The target is Stress-response A/B barrel domain-containing protein.

Target sequence: MIRHTVLFKFKPDFPAADRAAWIQGLNRMEGNIPGLLSLTHGPDVLRQDRSFDYAIVADFNAVEDIDVYNFHPLHEPLKKYSFPNSEQIVAVDFTL

Starting antibody Fv, numbered sequentially along each chain: VH: QITLKESGPTLVKPTQTLTLTCTVSGFSITSDHIHWIRQPPGKALEWLGVILIYGAKYYNAAFMSRLTITKDNSKNQVVLTMNNMDPVDTATYYCARLRNWVYEFDYWGQGTLVTVSS VL: DIQMTQSPSSLSASVGDRVTITCKASQDIYFWLAWYQQKPGKAPKLLIYDASKRFTGVPDRFSGSGYGTDFTFTISSLQPEDIATYFCQQLRGGRATFGQGTKLEIK

Folding the sequences together gives this model.
């Protein structure tokens, strides 16, 4: 099993409606992508100097399922919201 | 310095199998995807297929019955095999890099012209 | 498959002219469109990605715009070294398709 962990630092001008659409899209993915075992996401609650703004934690059966996830029709359109509206996106992929 | 280089035969007879190797340096094929693309003389580019970082393979439906793409991570090489070559398969064959999570080919090999004739 | 329809197929212009090339996608590709320059006997070179972003080292006379299905590539002031074939590319779903190309010549 692979845990895919992604942290987002948003730009100040990320429109609230677009962020809401992005979150709705994240919710549609759970249970609907082959090899995606679980998906959890949420905003940071501590708001410290080292904090990012939002996290996605997705568990996959195997690393090959990340290739499928990358181009999947439920995931691919979400990048139109997150990629242009983030100052920084960082990730760690590790074995459980 | 990032480079991709296609190698293999430049002349193939009809019905023979073509094998081309893409050797890359400056990045790892465990980090980025390698696509195969060809261009018949004077014609548009045709996408052939891809082997993704973790080994998933997507092929153009027009070629999938005779196309195989494999990779050797330890040699940093991606191999294209195309069976049953025909004169219409005469083209320059390229390998190209797609960084993970993006949609553009930032680096291409120089290409190799493969001629299929008796 | 997502078809890319590029126009014009060829174009002749003078040094200093503004040149415009268009691509239309058969399905929504958001902003994930790339533009390439290819000179005879050479591999393609990336100019524009994400519809409008210039790749490293690309002169600012090259620009792109568009979203969804309709995309435009512009050379603001044509230079002699810009003689080439230009084409667009999409990669939605991990499967690429290319425009047929626009051959650009100097009159």
């Amino acid at each position: 099993m692979i845990r895919h962990t992604v942290l987002f630092k948003f730009k100040p001008d990320f429109p609230a409606a677009d962020r809401a659409a992005w979150i709705q899209g994240l919710n549609r993915m759970e249970g609907n992508i082959p090899g995606l075992l679980s998906l959890t996401h949420g905003p940071d609650v501590l708001r410290q100097d080292r904090s990012f703004d939002y996290a996605i934690v997705a568990d996959f059966n195997a690393v090959e399922d990340i290739d499928v996830y990358n181009f999947h029709p439920l995931h691919e359109p979400l990048k139109k919201y997150s990629f242009p509206n983030s100052e920084q996106i960082v990730a760690v992929d590790f074995t459980l | 310095q990032i480079t991709l280089k296609e190698s293999g035969p430049t002349l193939v007879k009809p019905t023979q199998t073509l094998t081309l190797t893409c050797t890359v340096s400056g990045f790892s094929i465990t980090s980025d995807h390698i696509h195969w693309i060809r261009q018949p003389p004077g014609k548009a580019l045709e996408w052939l297929g891809v082997i993704l970082i973790y080994g998933a393979k997507y092929y153009n439906a027009a070629f999938m019955s005779r196309l195989t793409i494999t990779k050797d991570n330890s040699k940093n090489q991606v191999v294209l095999t195309m069976n049953n070559m025909d004169p219409v398969d005469t083209a320059t064959y390229y390998c190209a890099r797609l960084r993970n999570w993006v949609y553009e080919f930032d680096y291409w090999g120089q290409g190799t012209l493969v001629t299929v004739s008796s | 498959d997502i078809q890319m329809t590029q126009s014009p197929s060829s174009l002749s212009a003078s040094v200093g002219d503004r040149v415009t090339i268009t691509c239309k996608a058969s399905q929504d590709i958001y902003f994930w469109l790339a533009w390439y320059q290819q000179k005879p006997g050479k591999a393609p070179k990336l100019l524009i990605y994400d519809a409008s972003k210039r790749f490293t080292g690309v002169p600012d006379r090259f620009s792109g715009s568009g979203y969804g299905t309709d995309f435009t590539f512009t050379i603001s002031s044509l230079q002699p070294e810009d003689i080439a074939t230009y084409f667009c590319q999409q990669l939605r779903g991990g499967r690429a398709t290319f425009g047929q190309g626009t051959k650009l010549e100097i009159k």

All structures and outcomes here come from computational prediction, not from laboratory measurement.

## Mutant 1: heavy-chain I53N

The heavy-chain mutation I53N, in CDR-H2, sharply decreases predicted affinity relative to the starting design, which serves as the reference until a mutant improves on it. I53 only grazes target D67, and with the polar asparagine the complex cannot be modelled reliably. So slight a contact does not explain the loss, although the isoleucine may help support its own loop.

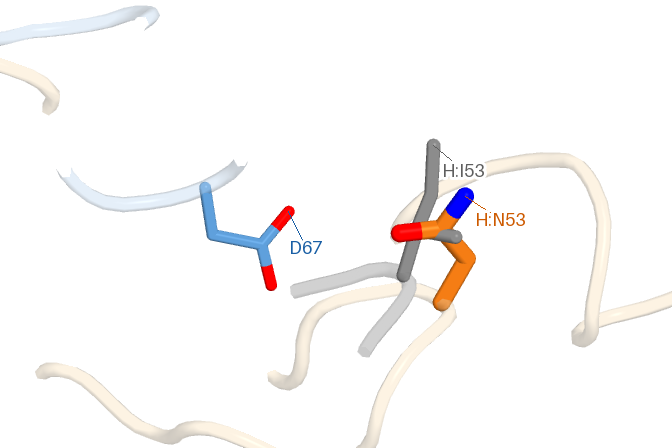
Heavy-chain I53N is overlaid on the reference pose near target D67, with the old side chain gray, the new one orange and the target blue. Here and below, any dashes link polar atoms that lie close in one sampled model; a bond that most other predictions lack is treated as absent in the text.

## Mutant 2: light-chain G93E

With G93E in CDR-L3 of the light chain, the antibody is predicted to bind far worse. The glycine backbone hydrogen-bonds to target E76, whereas the mutant has no dependable placement on the target. Glutamate would bring a negative charge close to E76, so repulsion is a plausible cause.

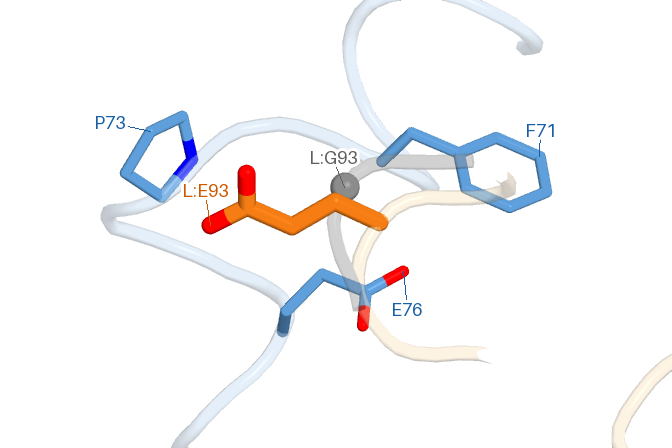
Light-chain G93E is shown with target F71, P73 and E76.

## Mutant 3: light-chain F31Y

Predicted affinity increases with the light-chain mutation F31Y, in CDR-L1. Phenylalanine lies against target K80 and the loop residue P84, and tyrosine keeps the same partners. The added hydroxyl may suit the polar surroundings of a lysine, but the contacts do not reveal the source of the gain. This mutant becomes the reference.

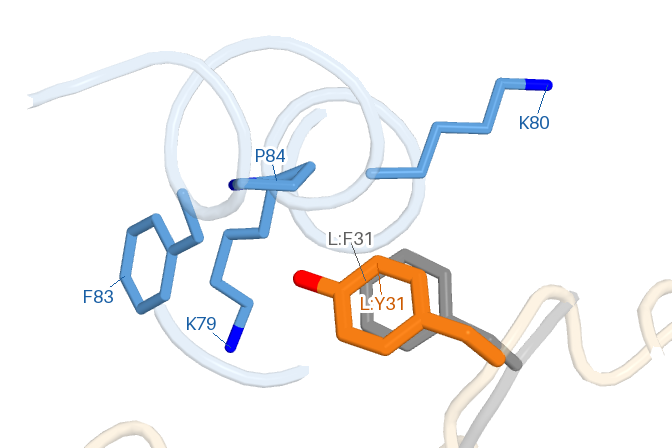
Light-chain F31Y is shown with target K79, K80, F83 and P84.

## Mutant 4: light-chain G94F

Light-chain G94F, in CDR-L3, is expected to hurt binding severely. G94 makes only glancing contact with target F71 and E76, and no reliable binding geometry emerges for the mutant. There may be no room for a ring here, or the loop may need a backbone conformation that glycine adopts more easily than other residues.

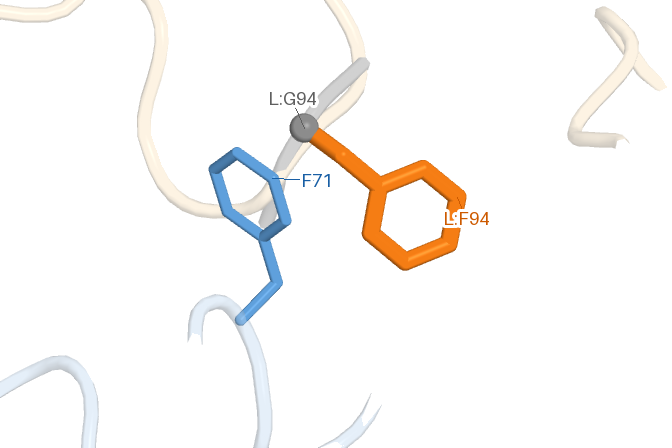
Light-chain G94F is overlaid on the reference pose beside target F71.

## Mutant 5: heavy-chain L52S

The CDR-H2 mutation L52S in the heavy chain causes a large decrease in predicted affinity. Leucine rests against D67 and F71 on a helical part of the target, while the serine mutant cannot be placed with confidence. Serine is short and polar, so it probably cannot replace the nonpolar surface that leucine offers the F71 ring.

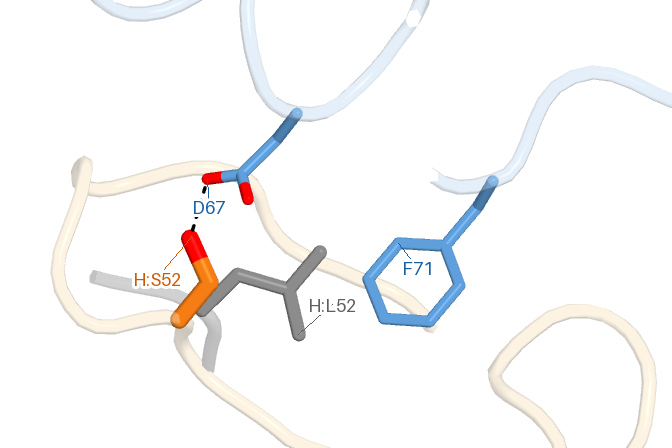
Heavy-chain L52S is shown with target D67 and F71.

## Mutant 6: light-chain L91F

The light-chain L91F mutant, altered in CDR-L3, is predicted to bind much worse than the reference. L91 only brushes target F71 and E76, and phenylalanine leaves the arrangement of the complex uncertain. Both side chains are hydrophobic, which points to size or shape as the likely problem. A light contact need not mean that there is space to fill.

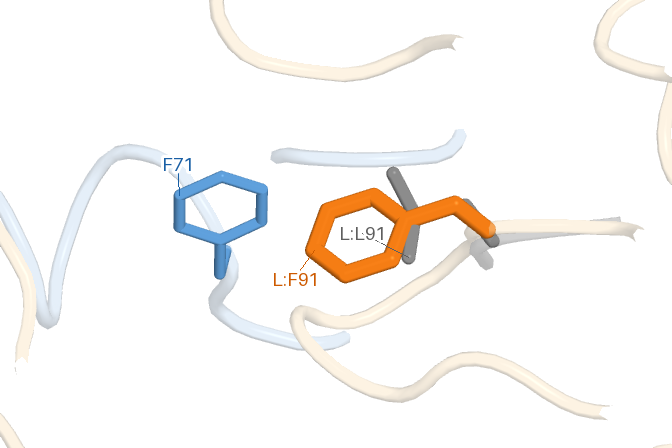
Light-chain L91F is shown beside target F71.

## Mutant 7: heavy-chain Y103W

Predicted affinity decreases steeply with heavy-chain Y103W, in CDR-H3. The tyrosine both packs against and hydrogen-bonds to target E76 and K79, but tryptophan yields no trustworthy model of the complex. Although still aromatic, it is bulkier and lacks the hydroxyl, so it probably cannot meet these charged residues in the same geometry.

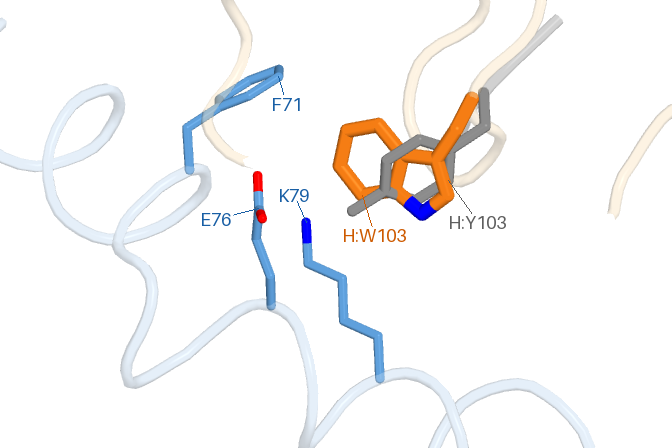
Heavy-chain Y103W is shown with target F71, E76 and K79.

## Mutant 8: heavy-chain A56V

Heavy-chain A56V, in CDR-H2, is expected to help binding. Alanine touches only target D67. Valine keeps that contact, reaches target E64 and V68, and makes a backbone hydrogen bond to D67. Its branched side chain appears to cover helix surface that a methyl group leaves open. A56V joins light-chain F31Y in the reference.

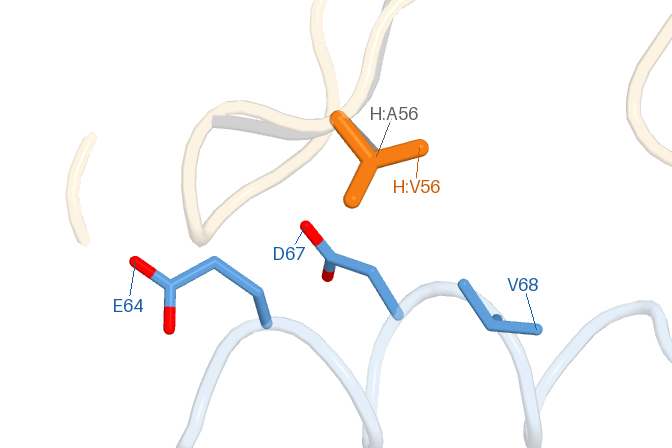
Heavy-chain A56V is shown with target E64, D67 and V68.

## Mutant 9: light-chain G94L

With light-chain G94L in CDR-L3, the antibody is predicted to bind far worse. Glycine sits at the fringe of target F71 and E76, and the leucine mutant has no well-defined position on the target. An aliphatic side chain thus fares as poorly as an aromatic one, suggesting a need for glycine's small size or backbone freedom.

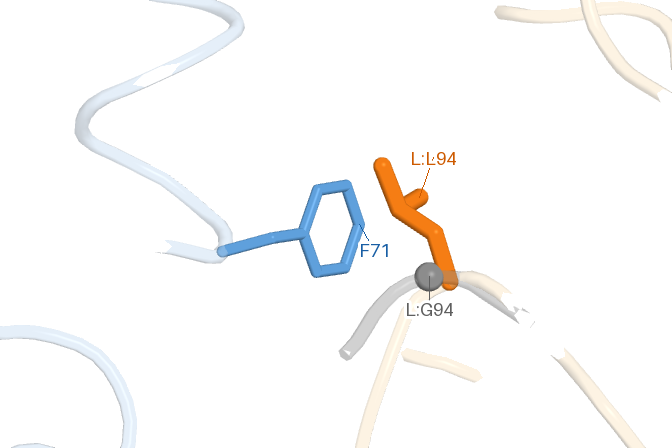
Light-chain G94L is overlaid on the reference pose beside target F71.

## Mutant 10: light-chain Y30E

The light-chain mutation Y30E, in CDR-L1, decreases predicted affinity. Tyrosine lies against target P77 and K80, and glutamate trades this packing for a salt bridge to K80. Elsewhere, heavy-chain L98 gains contact with target F71, but light-chain Y31 loses target P84 and light-chain W32 loses target K79. The new charge pair apparently does not repay the lost aromatic packing.

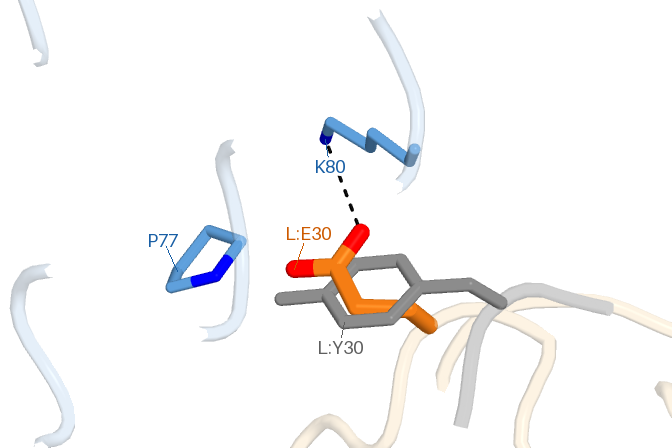
Light-chain Y30E is shown with target P77 and K80.

## Mutant 11: heavy-chain N100D

Heavy-chain N100D, in CDR-H3, leaves predicted affinity essentially unchanged. Asparagine and aspartate each hydrogen-bond to target N70. They are similar in shape and both carry an oxygen that can accept such a bond, which may be why the added charge matters little. The reference keeps N100.

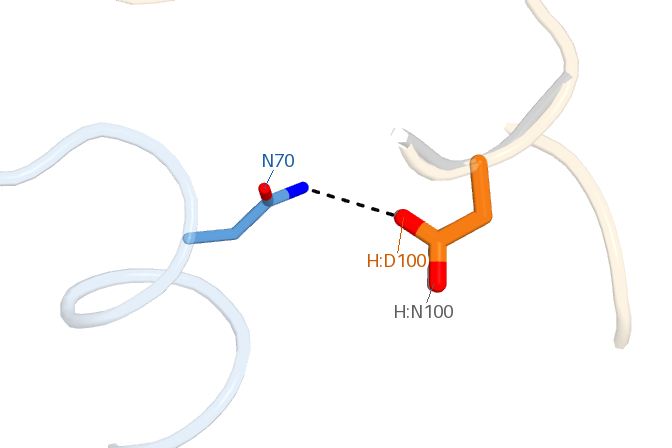
Heavy-chain N100D is shown beside target N70.

## Mutant 12: heavy-chain Y103R

The heavy-chain Y103R mutant, changed in CDR-H3, is predicted to bind worse. In place of tyrosine's packing and hydrogen bonds with target E76 and K79, arginine hydrogen-bonds to the side chain and backbone of target N70, lies against F71 and E76, and forms a salt bridge with E76.

However, its positive charge sits close to target K79, and light-chain R92 loses its own salt bridge to E76. These costs seem to outweigh the new contacts. Together with Y103W, the result suggests that this site favors a neutral ring of tyrosine's size that can bond to both an acid and a base.

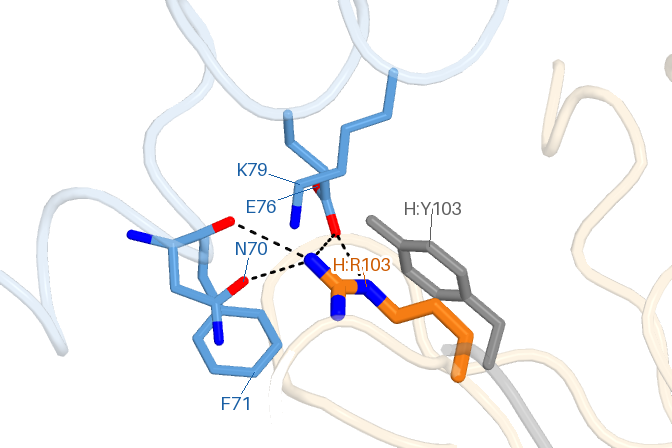
Heavy-chain Y103R is shown with target N70, F71, E76 and K79.

## Mutant 13: heavy-chain G55R

Heavy-chain G55R, in CDR-H2, is expected neither to help nor to hurt appreciably. The backbone hydrogen bond to target D67 persists, and the arginine side chain adds no contact. Unlike light-chain G94, this glycine can evidently give way to a large residue, perhaps because the side chain points toward solvent. The mutation is not carried forward.

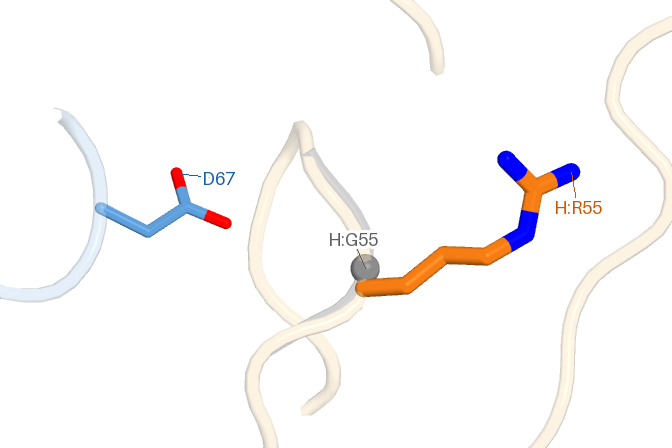
Heavy-chain G55R is shown beside target D67.

## Mutant 14: heavy-chain Y54L

Predicted affinity stays about level with heavy-chain Y54L, in CDR-H2. Leucine preserves tyrosine's packing against target V63, I66 and D67, along with the backbone hydrogen bond to D67. It gives up target E64, and heavy-chain V56 loses contact with E64 and V68. The remaining nonpolar contact seems sufficient, which also cautions against crediting the A56V gain solely to its reach. The reference retains Y54.

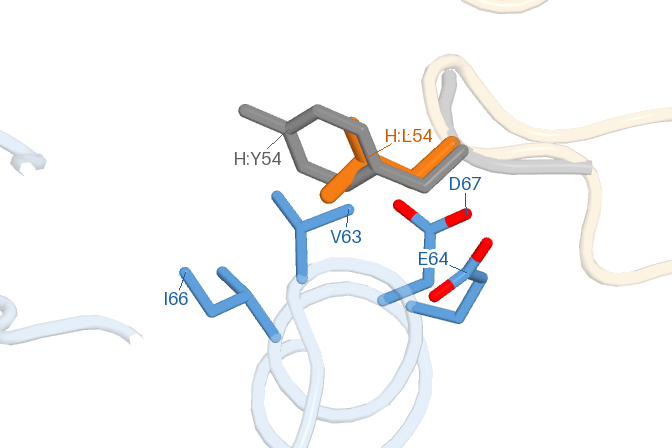
Heavy-chain Y54L is shown with target V63, E64, I66 and D67.

## Mutant 15: heavy-chain W101N

With heavy-chain W101N in CDR-H3, the antibody is predicted to bind better. In the reference, tryptophan rests against target N70, H75, K79 and F83. Asparagine keeps only the F83 packing but forms a hydrogen bond to K79. Meanwhile, heavy-chain Y103 loses its hydrogen bond to that lysine, and heavy-chain H33 comes into contact with target F71.

A small amide may suit the lysine better than a bulky ring does, or it may let neighboring loops settle more favorably. W101N is added to the reference.

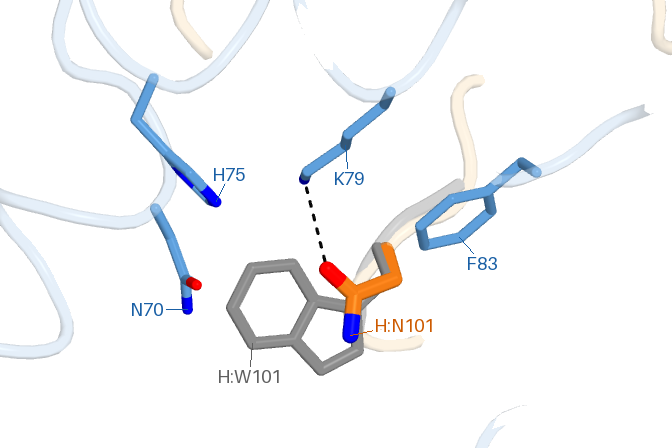
Heavy-chain W101N is shown with target N70, H75, K79 and F83.

## Mutant 16: light-chain G93F

The light-chain G93F mutant, altered in CDR-L3, is predicted to bind about as well as the reference. Phenylalanine keeps the backbone hydrogen bond to target E76 and adds packing against P73 and E76, while light-chain Y31 loses contact with target K80. Since a large ring fits, charge is a likelier explanation than size for the G93E result, although the reference has changed in between. G93 is retained.

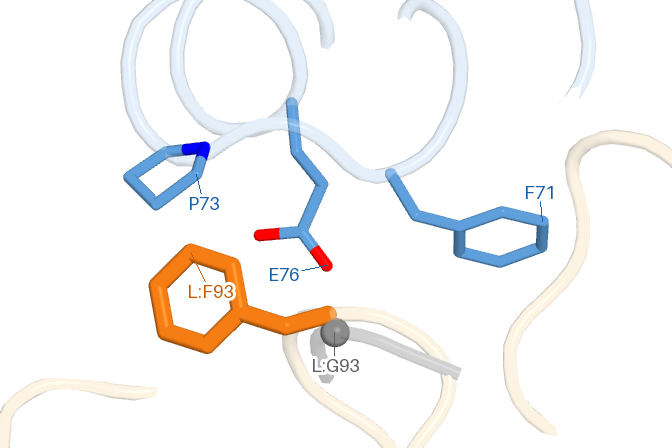
Light-chain G93F is shown with target F71, P73 and E76.

## Mutant 17: light-chain Y30N

Light-chain Y30N, in CDR-L1, greatly decreases predicted affinity. Where tyrosine covers target P77 and K80, asparagine scarcely reaches K80. Heavy-chain Y103 also loses its hydrogen bond to target E76, and light-chain Y31 loses target P84. As with Y30E, removing the ring seems to loosen contacts beyond the mutated site, and here no salt bridge offers compensation.

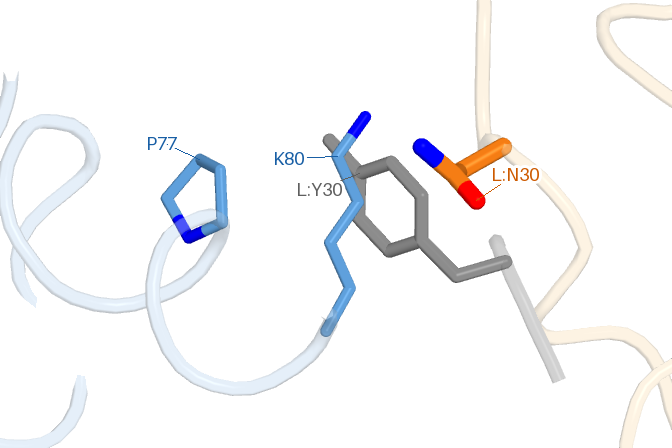
Light-chain Y30N is shown with target P77 and K80.

## What the predictions favor

The best design overall is mutant 15, which combines light-chain F31Y with heavy-chain A56V and W101N. It is predicted to bind far better than the starting design, and its interface is modelled with confidence.

Final sequence: VH: QITLKESGPTLVKPTQTLTLTCTVSGFSITSDHIHWIRQPPGKALEWLGVILIYGVKYYNAAFMSRLTITKDNSKNQVVLTMNNMDPVDTATYYCARLRNNVYEFDYWGQGTLVTVSS VL: DIQMTQSPSSLSASVGDRVTITCKASQDIYYWLAWYQQKPGKAPKLLIYDASKRFTGVPDRFSGSGYGTDFTFTISSLQPEDIATYFCQQLRGGRATFGQGTKLEIK

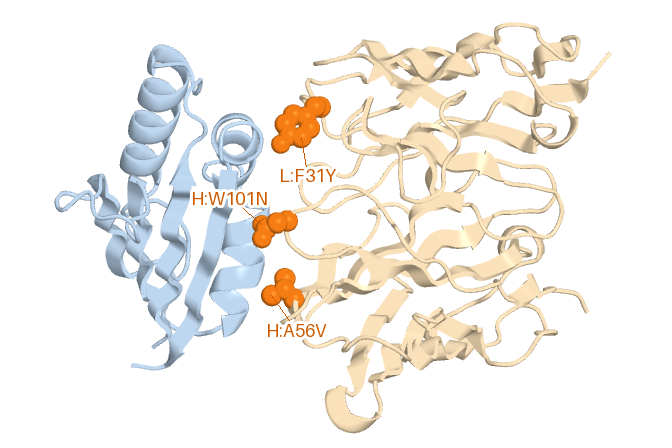
The whole final complex is shown with the target pale blue, the antibody pale orange and the side chains that differ from the start as orange spheres.

Along the target's helical surface from V63 to F71, the predictions favor hydrophobic side chains in the heavy chain: leucine at 52, tyrosine or leucine at 54, and valine at 56, with isoleucine kept at 53. Heavy-chain residues 54 to 56 hold target D67 through backbone hydrogen bonds, while heavy-chain H33 and Y58 join L52 around target F71.

Around target E76 and K79, they favor neutral hydrogen-bonding groups, namely heavy-chain Y103 and N101 and the backbone of light-chain residue 93. From target E76 to P84, they favor the aromatic packing supplied by light-chain Y30, Y31 and W32.

Arginine at heavy-chain 55, aspartate at heavy-chain 100 and phenylalanine at light-chain 93 are each tolerated without predicted benefit. The changes expected to hurt, and so best avoided, are small polar residues at heavy-chain 52 and 53, tryptophan or arginine at heavy-chain 103, loss of the ring at light-chain 30, added bulk at light-chain 91 and 94, and a negative charge at light-chain 93.